Mutating a helical minibinder against the MGS-like domain of carbamoyl phosphate synthase

A binder at this site faced a mixed chemical problem. Hydrophobic side chains lay beside a loop with exposed polar backbone groups, and charges of both signs flanked them. Covering such a surface means burying the greasy parts without stranding polar groups that would otherwise be satisfied by water.

The target was the MGS-like domain of the carbamoyl phosphate synthase large chain from Limosilactobacillus reuteri subsp. reuteri: IQVPNDGKILFTIENGDEKEVLPLAKRFAQIGYQVFTTPQTASHFKDNGIHIHQEISNIDELNCLLKAGQIDLVINTMRHDYEQDSLGFQIRQSTIAQNVPLMTSLDTVNALLRVKEDQSLEAITIK

The starting design was a minibinder of 73 residues: SEERIAEIFREIFELLRGANPRILFEAMRLFRRMQREIEEGGMSPEEIYARLRDLLFLLKFMIYEEERRRRRR

In silico complex, binder last:
């Protein structure tokens, strides 16, 4: 019995967080999640061997995906401050408006990931 | 802003009242980290609210998963 690991995660990583997020993204991919990114994040992930299911280049495309239920979790890091009109801010507001789970701290993302990894191991063991 | 922060704190504490020790430990660890960040450079009310939303989601998920694991045993 296959674990239902077809979750779709959008990574929208602000400058300075790329190195810290890579091991988390790899671990999500390893348990079966499909990785979606913005263009800035995509180049960093590709350079480190992470397969990207889809690169989202504009907010209209993102809104369509969110409304269609095609994104299950958004990881949108906050550095300290950013302008209200930034792409990152728009993504955060759209995600909240569509009631899609949003995480902004890599520490809490790591905690969630550990739980998901335990789910994946349990499913394999139960076979 | 301050009202929504107080409301989400209340919701978090309600969840923690029934949580097992492992979930409580994770919540305290994340609270202590947030407190340190406030002391080191401050966090805006928006950043504080976002971190509390992260925590609330995580706690709900952990409680749900713990219940699932108990039923499967």

All structures and changes in binding described here were predicted by computation, and none was measured. Each trial was made on the best design so far, the template, and compared with it. Mutations were always in the binder, and residues numbered above 73 belong to the target.

At the start, the binder's third helix lay across the target loop from Pro101 to Ser105 and along the helix that follows it. The binder's second helix added salt bridges to Asp107 and Arg114.

Trial 1 put tyrosine in place of Asp54 and aspartate in place of Glu65, both on the third helix. The modelled interaction got much weaker, and no reliable pose emerged. Asp54 had hydrogen-bonded to Thr104 and to the backbone of Thr104 and Ser105, while Glu65 had bonded to Gln119. A bulky ring could hardly copy a small carboxylate's fit against the loop, so position 54 was the likelier culprit, though the pair could not be separated.

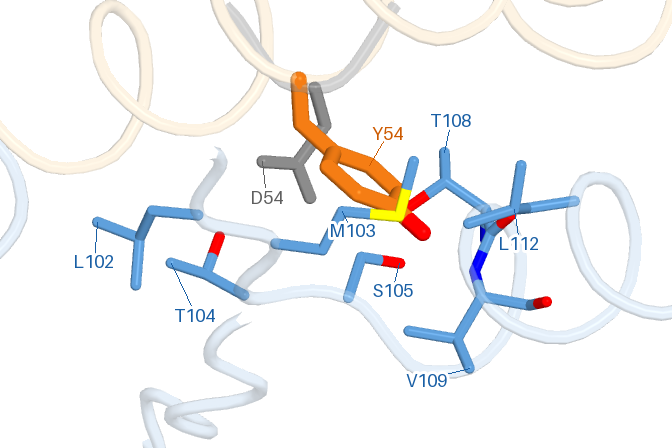
Tyrosine in place of Asp54, overlaid on the earlier pose near Met103, Thr104 and Ser105, with the old side chain gray, the new one orange and target residues blue. The close-ups each come from a single predicted structure, whose polar contacts are dashed; the text goes by what most predictions agree on, which may be fewer bonds.

Trial 2 tested tyrosine in place of Ala50, one helical turn before Asp54, and the predicted effect was strongly positive. Alanine had only grazed Met78 and Thr104, whereas tyrosine lay against Arg92, Ile96, Leu102 and Thr104. The ring apparently covered a largely nonpolar patch that a methyl group could not reach. This variant became the template.

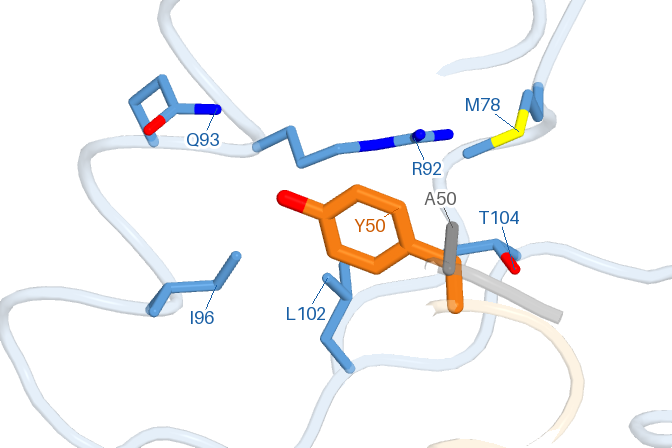
Tyrosine in place of Ala50, with the target's Arg92, Ile96, Leu102 and Thr104.

With glutamine in place of Leu58, midway along the third helix, trial 3 gave a weaker modelled interaction. Leucine had rested on Thr108, Ala111 and Leu112. Glutamine hydrogen-bonded to Thr108 but gave up the other two. The binder also shifted, gaining contacts with Ile96 and losing those that its Arg29 and Leu30 had made with Asp107. The new hydrogen bond seemed poor compensation for the hydrophobic packing.

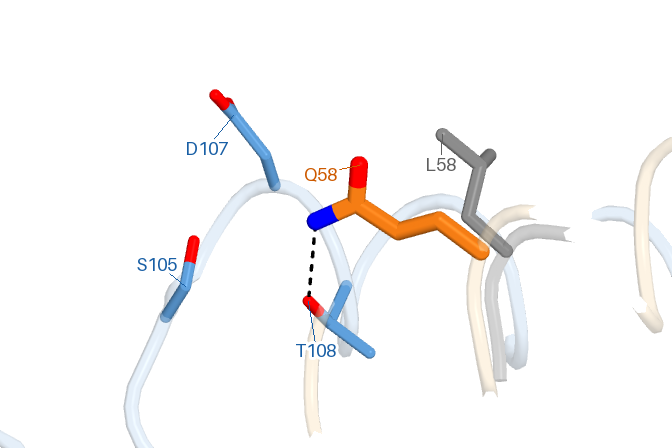
Glutamine in place of Leu58 near Ser105, Asp107 and Thr108, with the old binder overlaid on the new pose.

Trial 4 put alanine in place of Tyr64, further along that helix, and the predicted effect was neutral. The tyrosine had only brushed the target's Gln2, and alanine made no lasting contact. A ring with so little to cover was apparently dispensable, but the template stayed as it was.

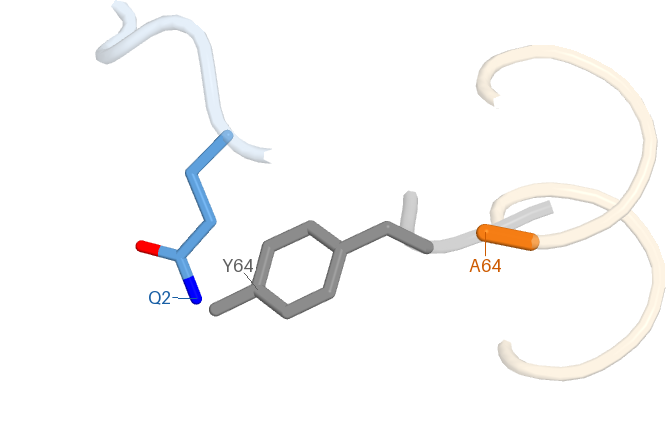
Alanine in place of Tyr64, beside the target's Gln2.

Trial 5 combined phenylalanine in place of Arg22 on the second helix with isoleucine in place of Glu47, glutamate in place of Arg51 and aspartate in place of Glu65 on the third. The modelled interaction hardly changed. Position 22 lost its salt bridge to Asp118, position 47 stayed marginal, and position 51 touched Ser105 despite its reversed charge. Asp65 contacted Val115 and hydrogen-bonded to Gln119. Gains and losses may have cancelled, but the tolerance of Asp65 added to the suspicion on Tyr54 in trial 1.

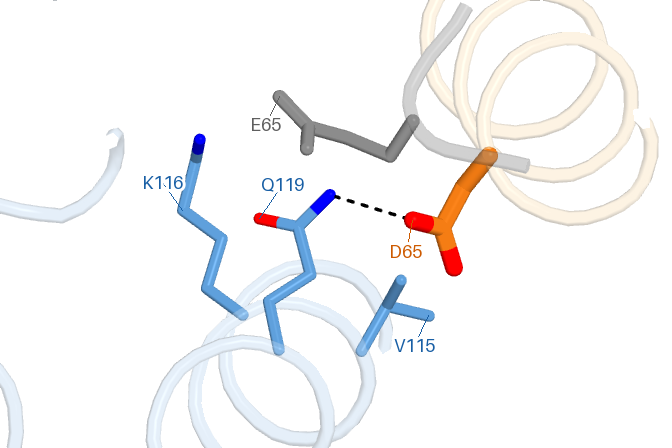
Aspartate in place of Glu65, with Val115, Lys116 and Gln119 of the target.

In trial 6, glutamine in place of Arg22 and lysine in place of Tyr50 had a strongly negative predicted effect. The bridge to Asp118 went again. Lys50 formed a salt bridge with Asp81 but abandoned the patch around Ile96 and Leu102, and the binder's Arg53 came close to the like-charged Arg92. Since the Asp118 bridge had been expendable in trial 5, losing the ring probably mattered most.

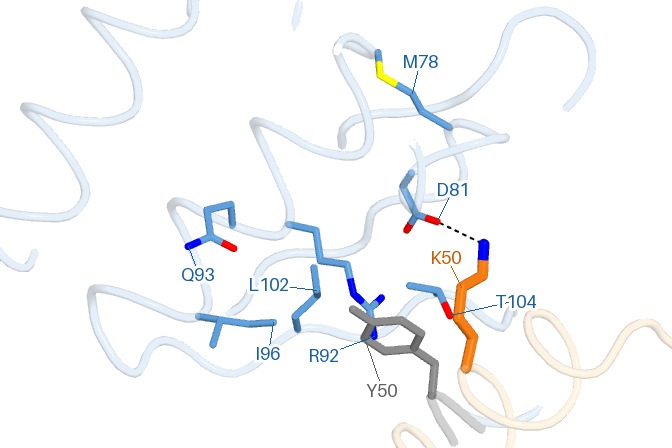
Lysine in place of Tyr50, among the target's Asp81, Arg92, Ile96 and Leu102.

Trial 7 put glutamine in place of Tyr50 and valine in place of Asp54. The modelled interaction became far weaker, and the binder could not be placed with confidence. Both the aromatic cover and the loop hydrogen bonds had been removed. Valine is close to aspartate in size, but its side chain offers nothing to a backbone amide or a threonine hydroxyl.

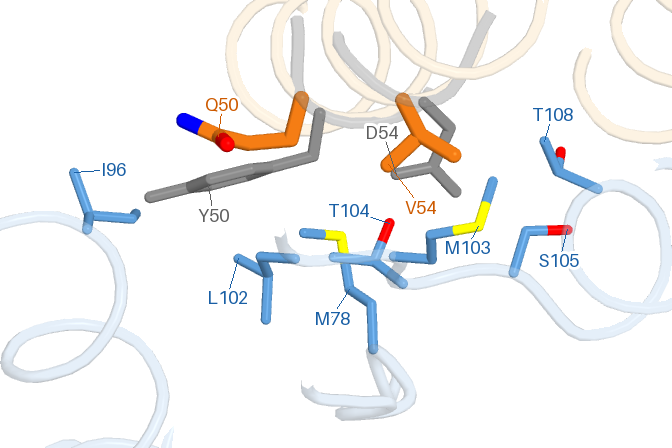
Glutamine in place of Tyr50 and valine in place of Asp54, overlaid on the earlier pose near Ile96 and Leu102 to Ser105.

For trial 8, with tyrosine in place of Asp54 and methionine in place of Phe61, the predicted effect was strongly negative, leaving no dependable pose. Phe61 had covered the target's Val3, Leu112, Val115 and Lys116, a surface that methionine could plausibly suit. Every variant lacking Asp54 had now lost its pose, which pointed to the loop hydrogen bonds, although that residue was never changed alone.

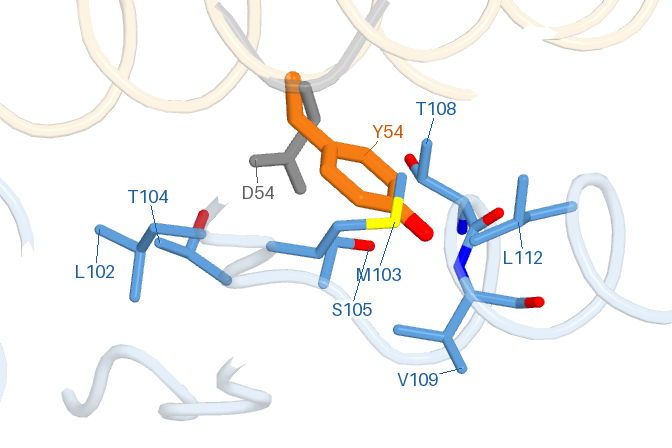
Tyrosine in place of Asp54, overlaid on the earlier pose beside Met103, Thr104, Ser105 and Thr108.

Trial 9 introduced only asparagine in place of Arg22 and left the modelled interaction about the same. The shorter, neutral side chain lost the salt bridge to Asp118 and found no other partner. Exposed ion pairs often contribute little because water solvates the separated charges well, and this one seemed to be such a case.

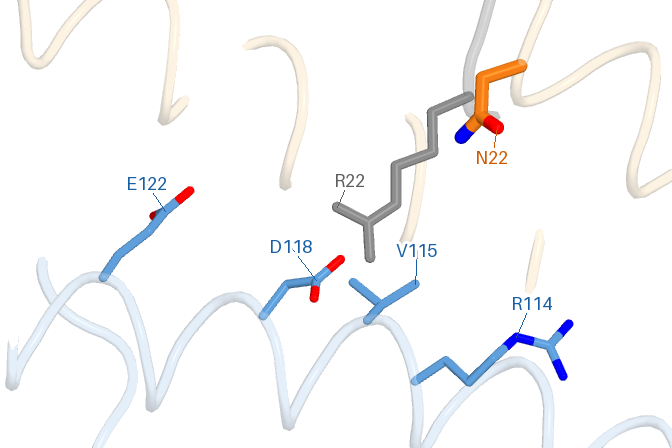
Asparagine in place of Arg22, with the target's Arg114, Asp118 and Glu122.

Trial 10 put proline in place of Glu26 and threonine in place of Arg33 on the second helix, with phenylalanine in place of Arg53 and alanine in place of Arg69 on the third. The modelled interaction weakened sharply. Glu26, Arg33 and Arg69 had formed salt bridges with Arg114, Asp107 and Glu122, respectively. All three vanished, as did the one between Arg29 and Asp107, and Phe53 found no steady partner. Proline may also have distorted the helix, so no single cause could be assigned.

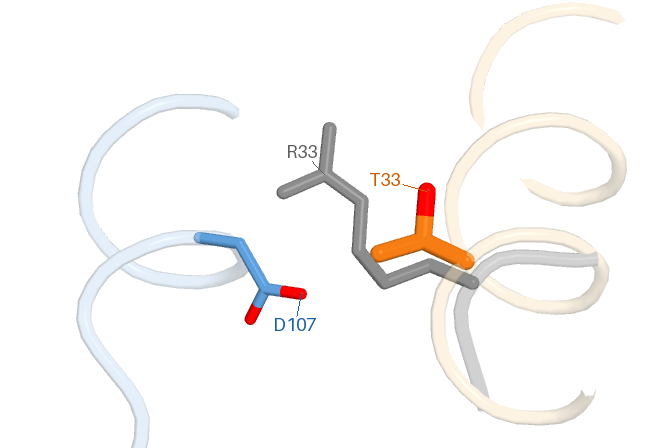
Threonine in place of Arg33, beside the target's Asp107.

Trial 11 placed valine at two positions on the third helix, in place of Phe61 and Glu65, and the modelled interaction got stronger. Val61 kept only Leu112 of the ring's partners, while Val65 touched Gln119 as the glutamate had. These contacts did not explain the gain, though removing a charge near the hydrophobic surface might have helped. Both mutations passed into the template.

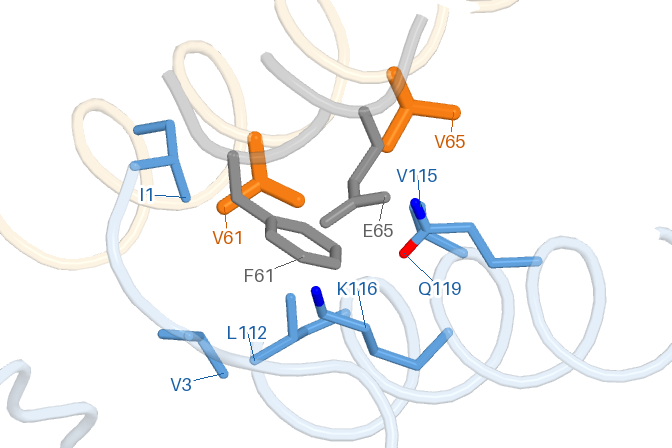
Valines in place of Phe61 and Glu65, with the target's Leu112, Val115, Lys116 and Gln119.

In trial 12, glutamine in place of Leu30 on the second helix had a large negative predicted effect, and no convincing pose remained. Leucine had made only glancing contact with Asp107, too little to account for this. It may have helped hold the binder's helices together or sheltered the interface from water, jobs for which a polar amide is poorly suited.

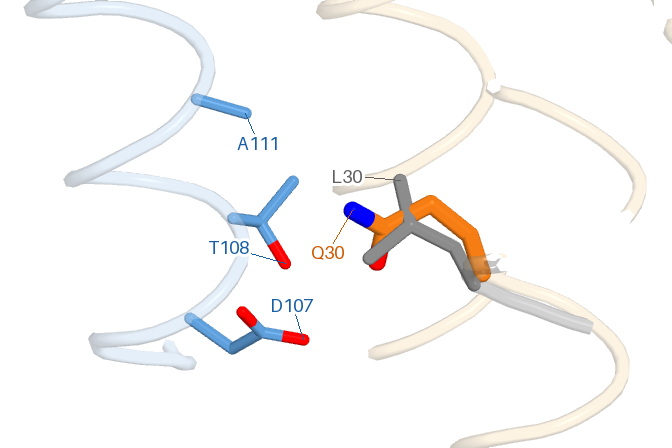
Glutamine in place of Leu30, overlaid on the earlier pose near Asp107, Thr108 and Ala111.

Trial 13 changed the third helix with glutamine in place of Arg51, phenylalanine in place of Leu55, alanine in place of Phe57 and lysine in place of Met62. The modelled interaction was much weaker, with no trustworthy pose. Phe57 had covered Pro101, Met103 and Leu112, and Met62 had rested on Val115. Arg51 had touched Ser105, and Leu55 had skimmed Thr108. Removing a ring and putting a charge beside a hydrophobic residue were the most plausible causes, but neither was isolated.

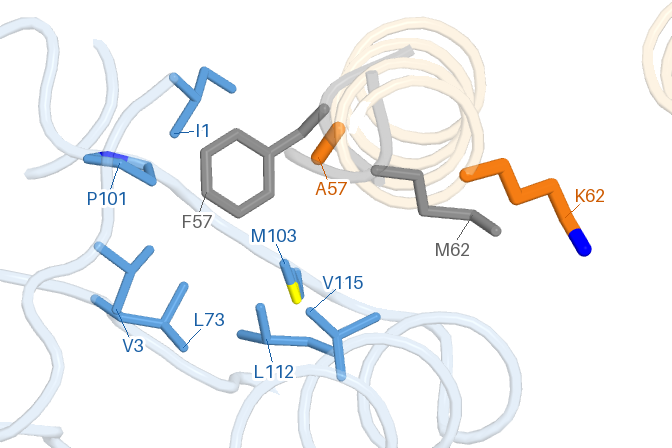
Alanine in place of Phe57 and lysine in place of Met62, with the target's Pro101, Met103, Leu112 and Val115.

Aspartate in place of Glu47 and lysine in place of Arg69, near opposite ends of the third helix, had a neutral predicted effect in trial 14. Both preserved charge. Lys69 kept the salt bridge to Glu122, and position 47 lost only a faint contact with His80.

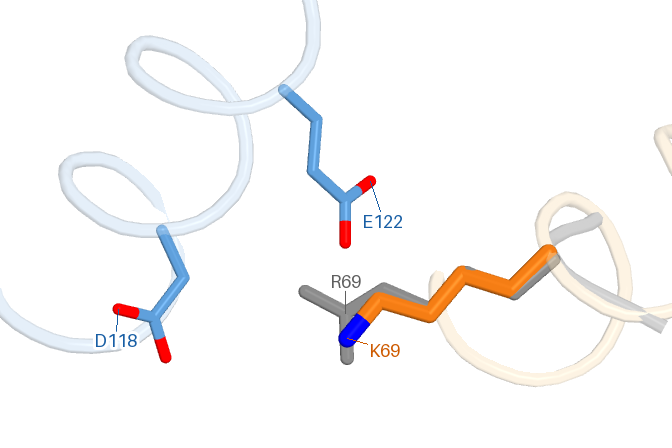
Lysine in place of Arg69, near the target's Asp118 and Glu122.

Trial 15 put arginine in place of Glu3 and valine in place of Ile5 on the binder's first helix, and arginine in place of Phe25 and alanine in place of Ile38 on its second. The modelled interaction was essentially unchanged. None of these positions engaged the target steadily before or after, which probably explained the indifference. The template was kept.

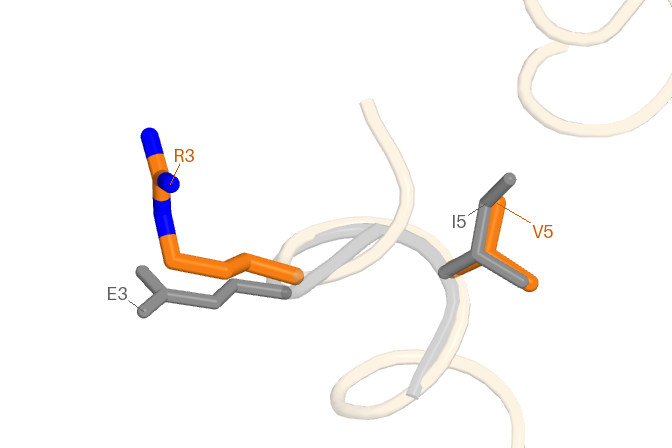
Arginine in place of Glu3 and valine in place of Ile5, with no target residue near enough to be drawn.

Trial 16 combined lysine in place of Glu37 on the second helix with asparagine in place of Arg51, tyrosine in place of Val61 and arginine in place of Tyr64 on the third. The predicted effect was positive. Lys37 formed a salt bridge with Asp107, which glutamate would have repelled, although Arg29 lost its own bridge there. Asn51 turned a simple contact with Ser105 into a hydrogen bond. Tyr61 extended the packing from Leu112 to Val115 and Lys116 and hydrogen-bonded to Gln119, while position 64 stayed clear of the target. Any of the first three could have helped, and all four were carried forward.

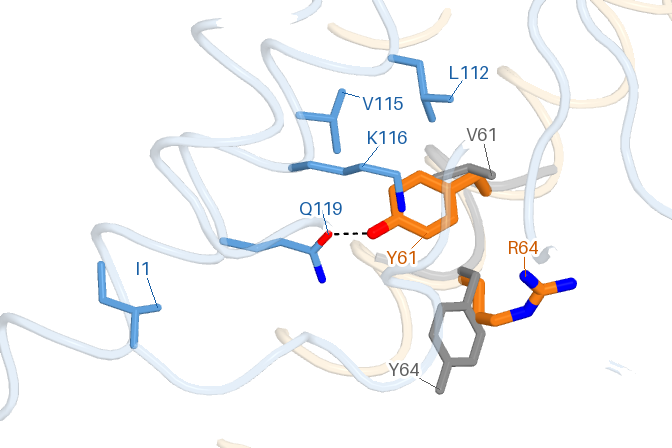
Tyrosine in place of Val61 and arginine in place of Tyr64, with the target's Leu112, Val115, Lys116 and Gln119.

With glutamine in place of Tyr50 and tryptophan in place of Phe57, the modelled interaction got weaker in trial 17. Trp57 kept the phenylalanine's partners, Pro101, Met103 and Leu112. Gln50 retained Met78 but lost Arg92, Ile96, Leu102 and Thr104, making it the likelier source of the decline.

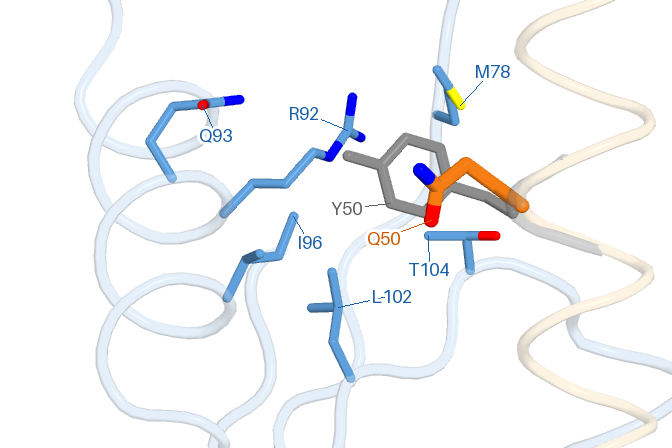
Glutamine in place of Tyr50, with the target's Met78, Arg92, Ile96, Leu102 and Thr104.

The best design was therefore the template from trial 16, with a confidently modelled interface and a much stronger predicted interaction than the start. It differed from the start at Lys37, Tyr50, Asn51, Tyr61, Arg64 and Val65: SEERIAEIFREIFELLRGANPRILFEAMRLFRRMQRKIEEGGMSPEEIYYNLRDLLFLLKYMIRVEERRRRRR

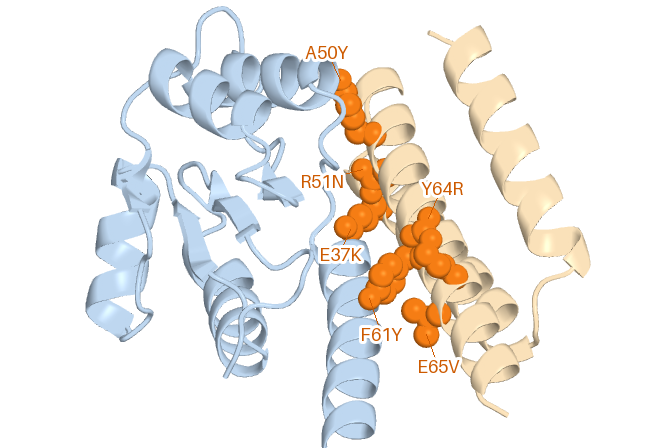
The final complex, with the target pale blue, the binder pale orange and the side chains that differ from the start as orange spheres.

Against this target, the predictions favored a third helix that matched both the greasy surface and the polar loop. They favored tyrosine at binder position 50 over Ile96 and Leu102, the only gain traced to a single mutation, and aspartate at 54 to bond with Thr104 and Ser105. An aromatic ring at 57 and leucine at 58 suited the surface from Pro101 to Leu112, with Met62 against Val115. Position 61 accepted phenylalanine, valine or tyrosine, and the best design paired tyrosine there with Val65 and a hydrogen-bonding Asn51. On the second helix, the predictions favored keeping Leu30, along with positive residues at 33 and 37 facing Asp107 and glutamate at 26 facing Arg114, though those charges were never tested singly. Positions 22, 47 and 64 were forgiving. The changes to avoid were glutamine at 30 or 58, giving up the ring at 50 or 57, replacing Asp54 with a bulky or nonpolar residue, and probably proline within the second helix or stripping several salt bridges at once.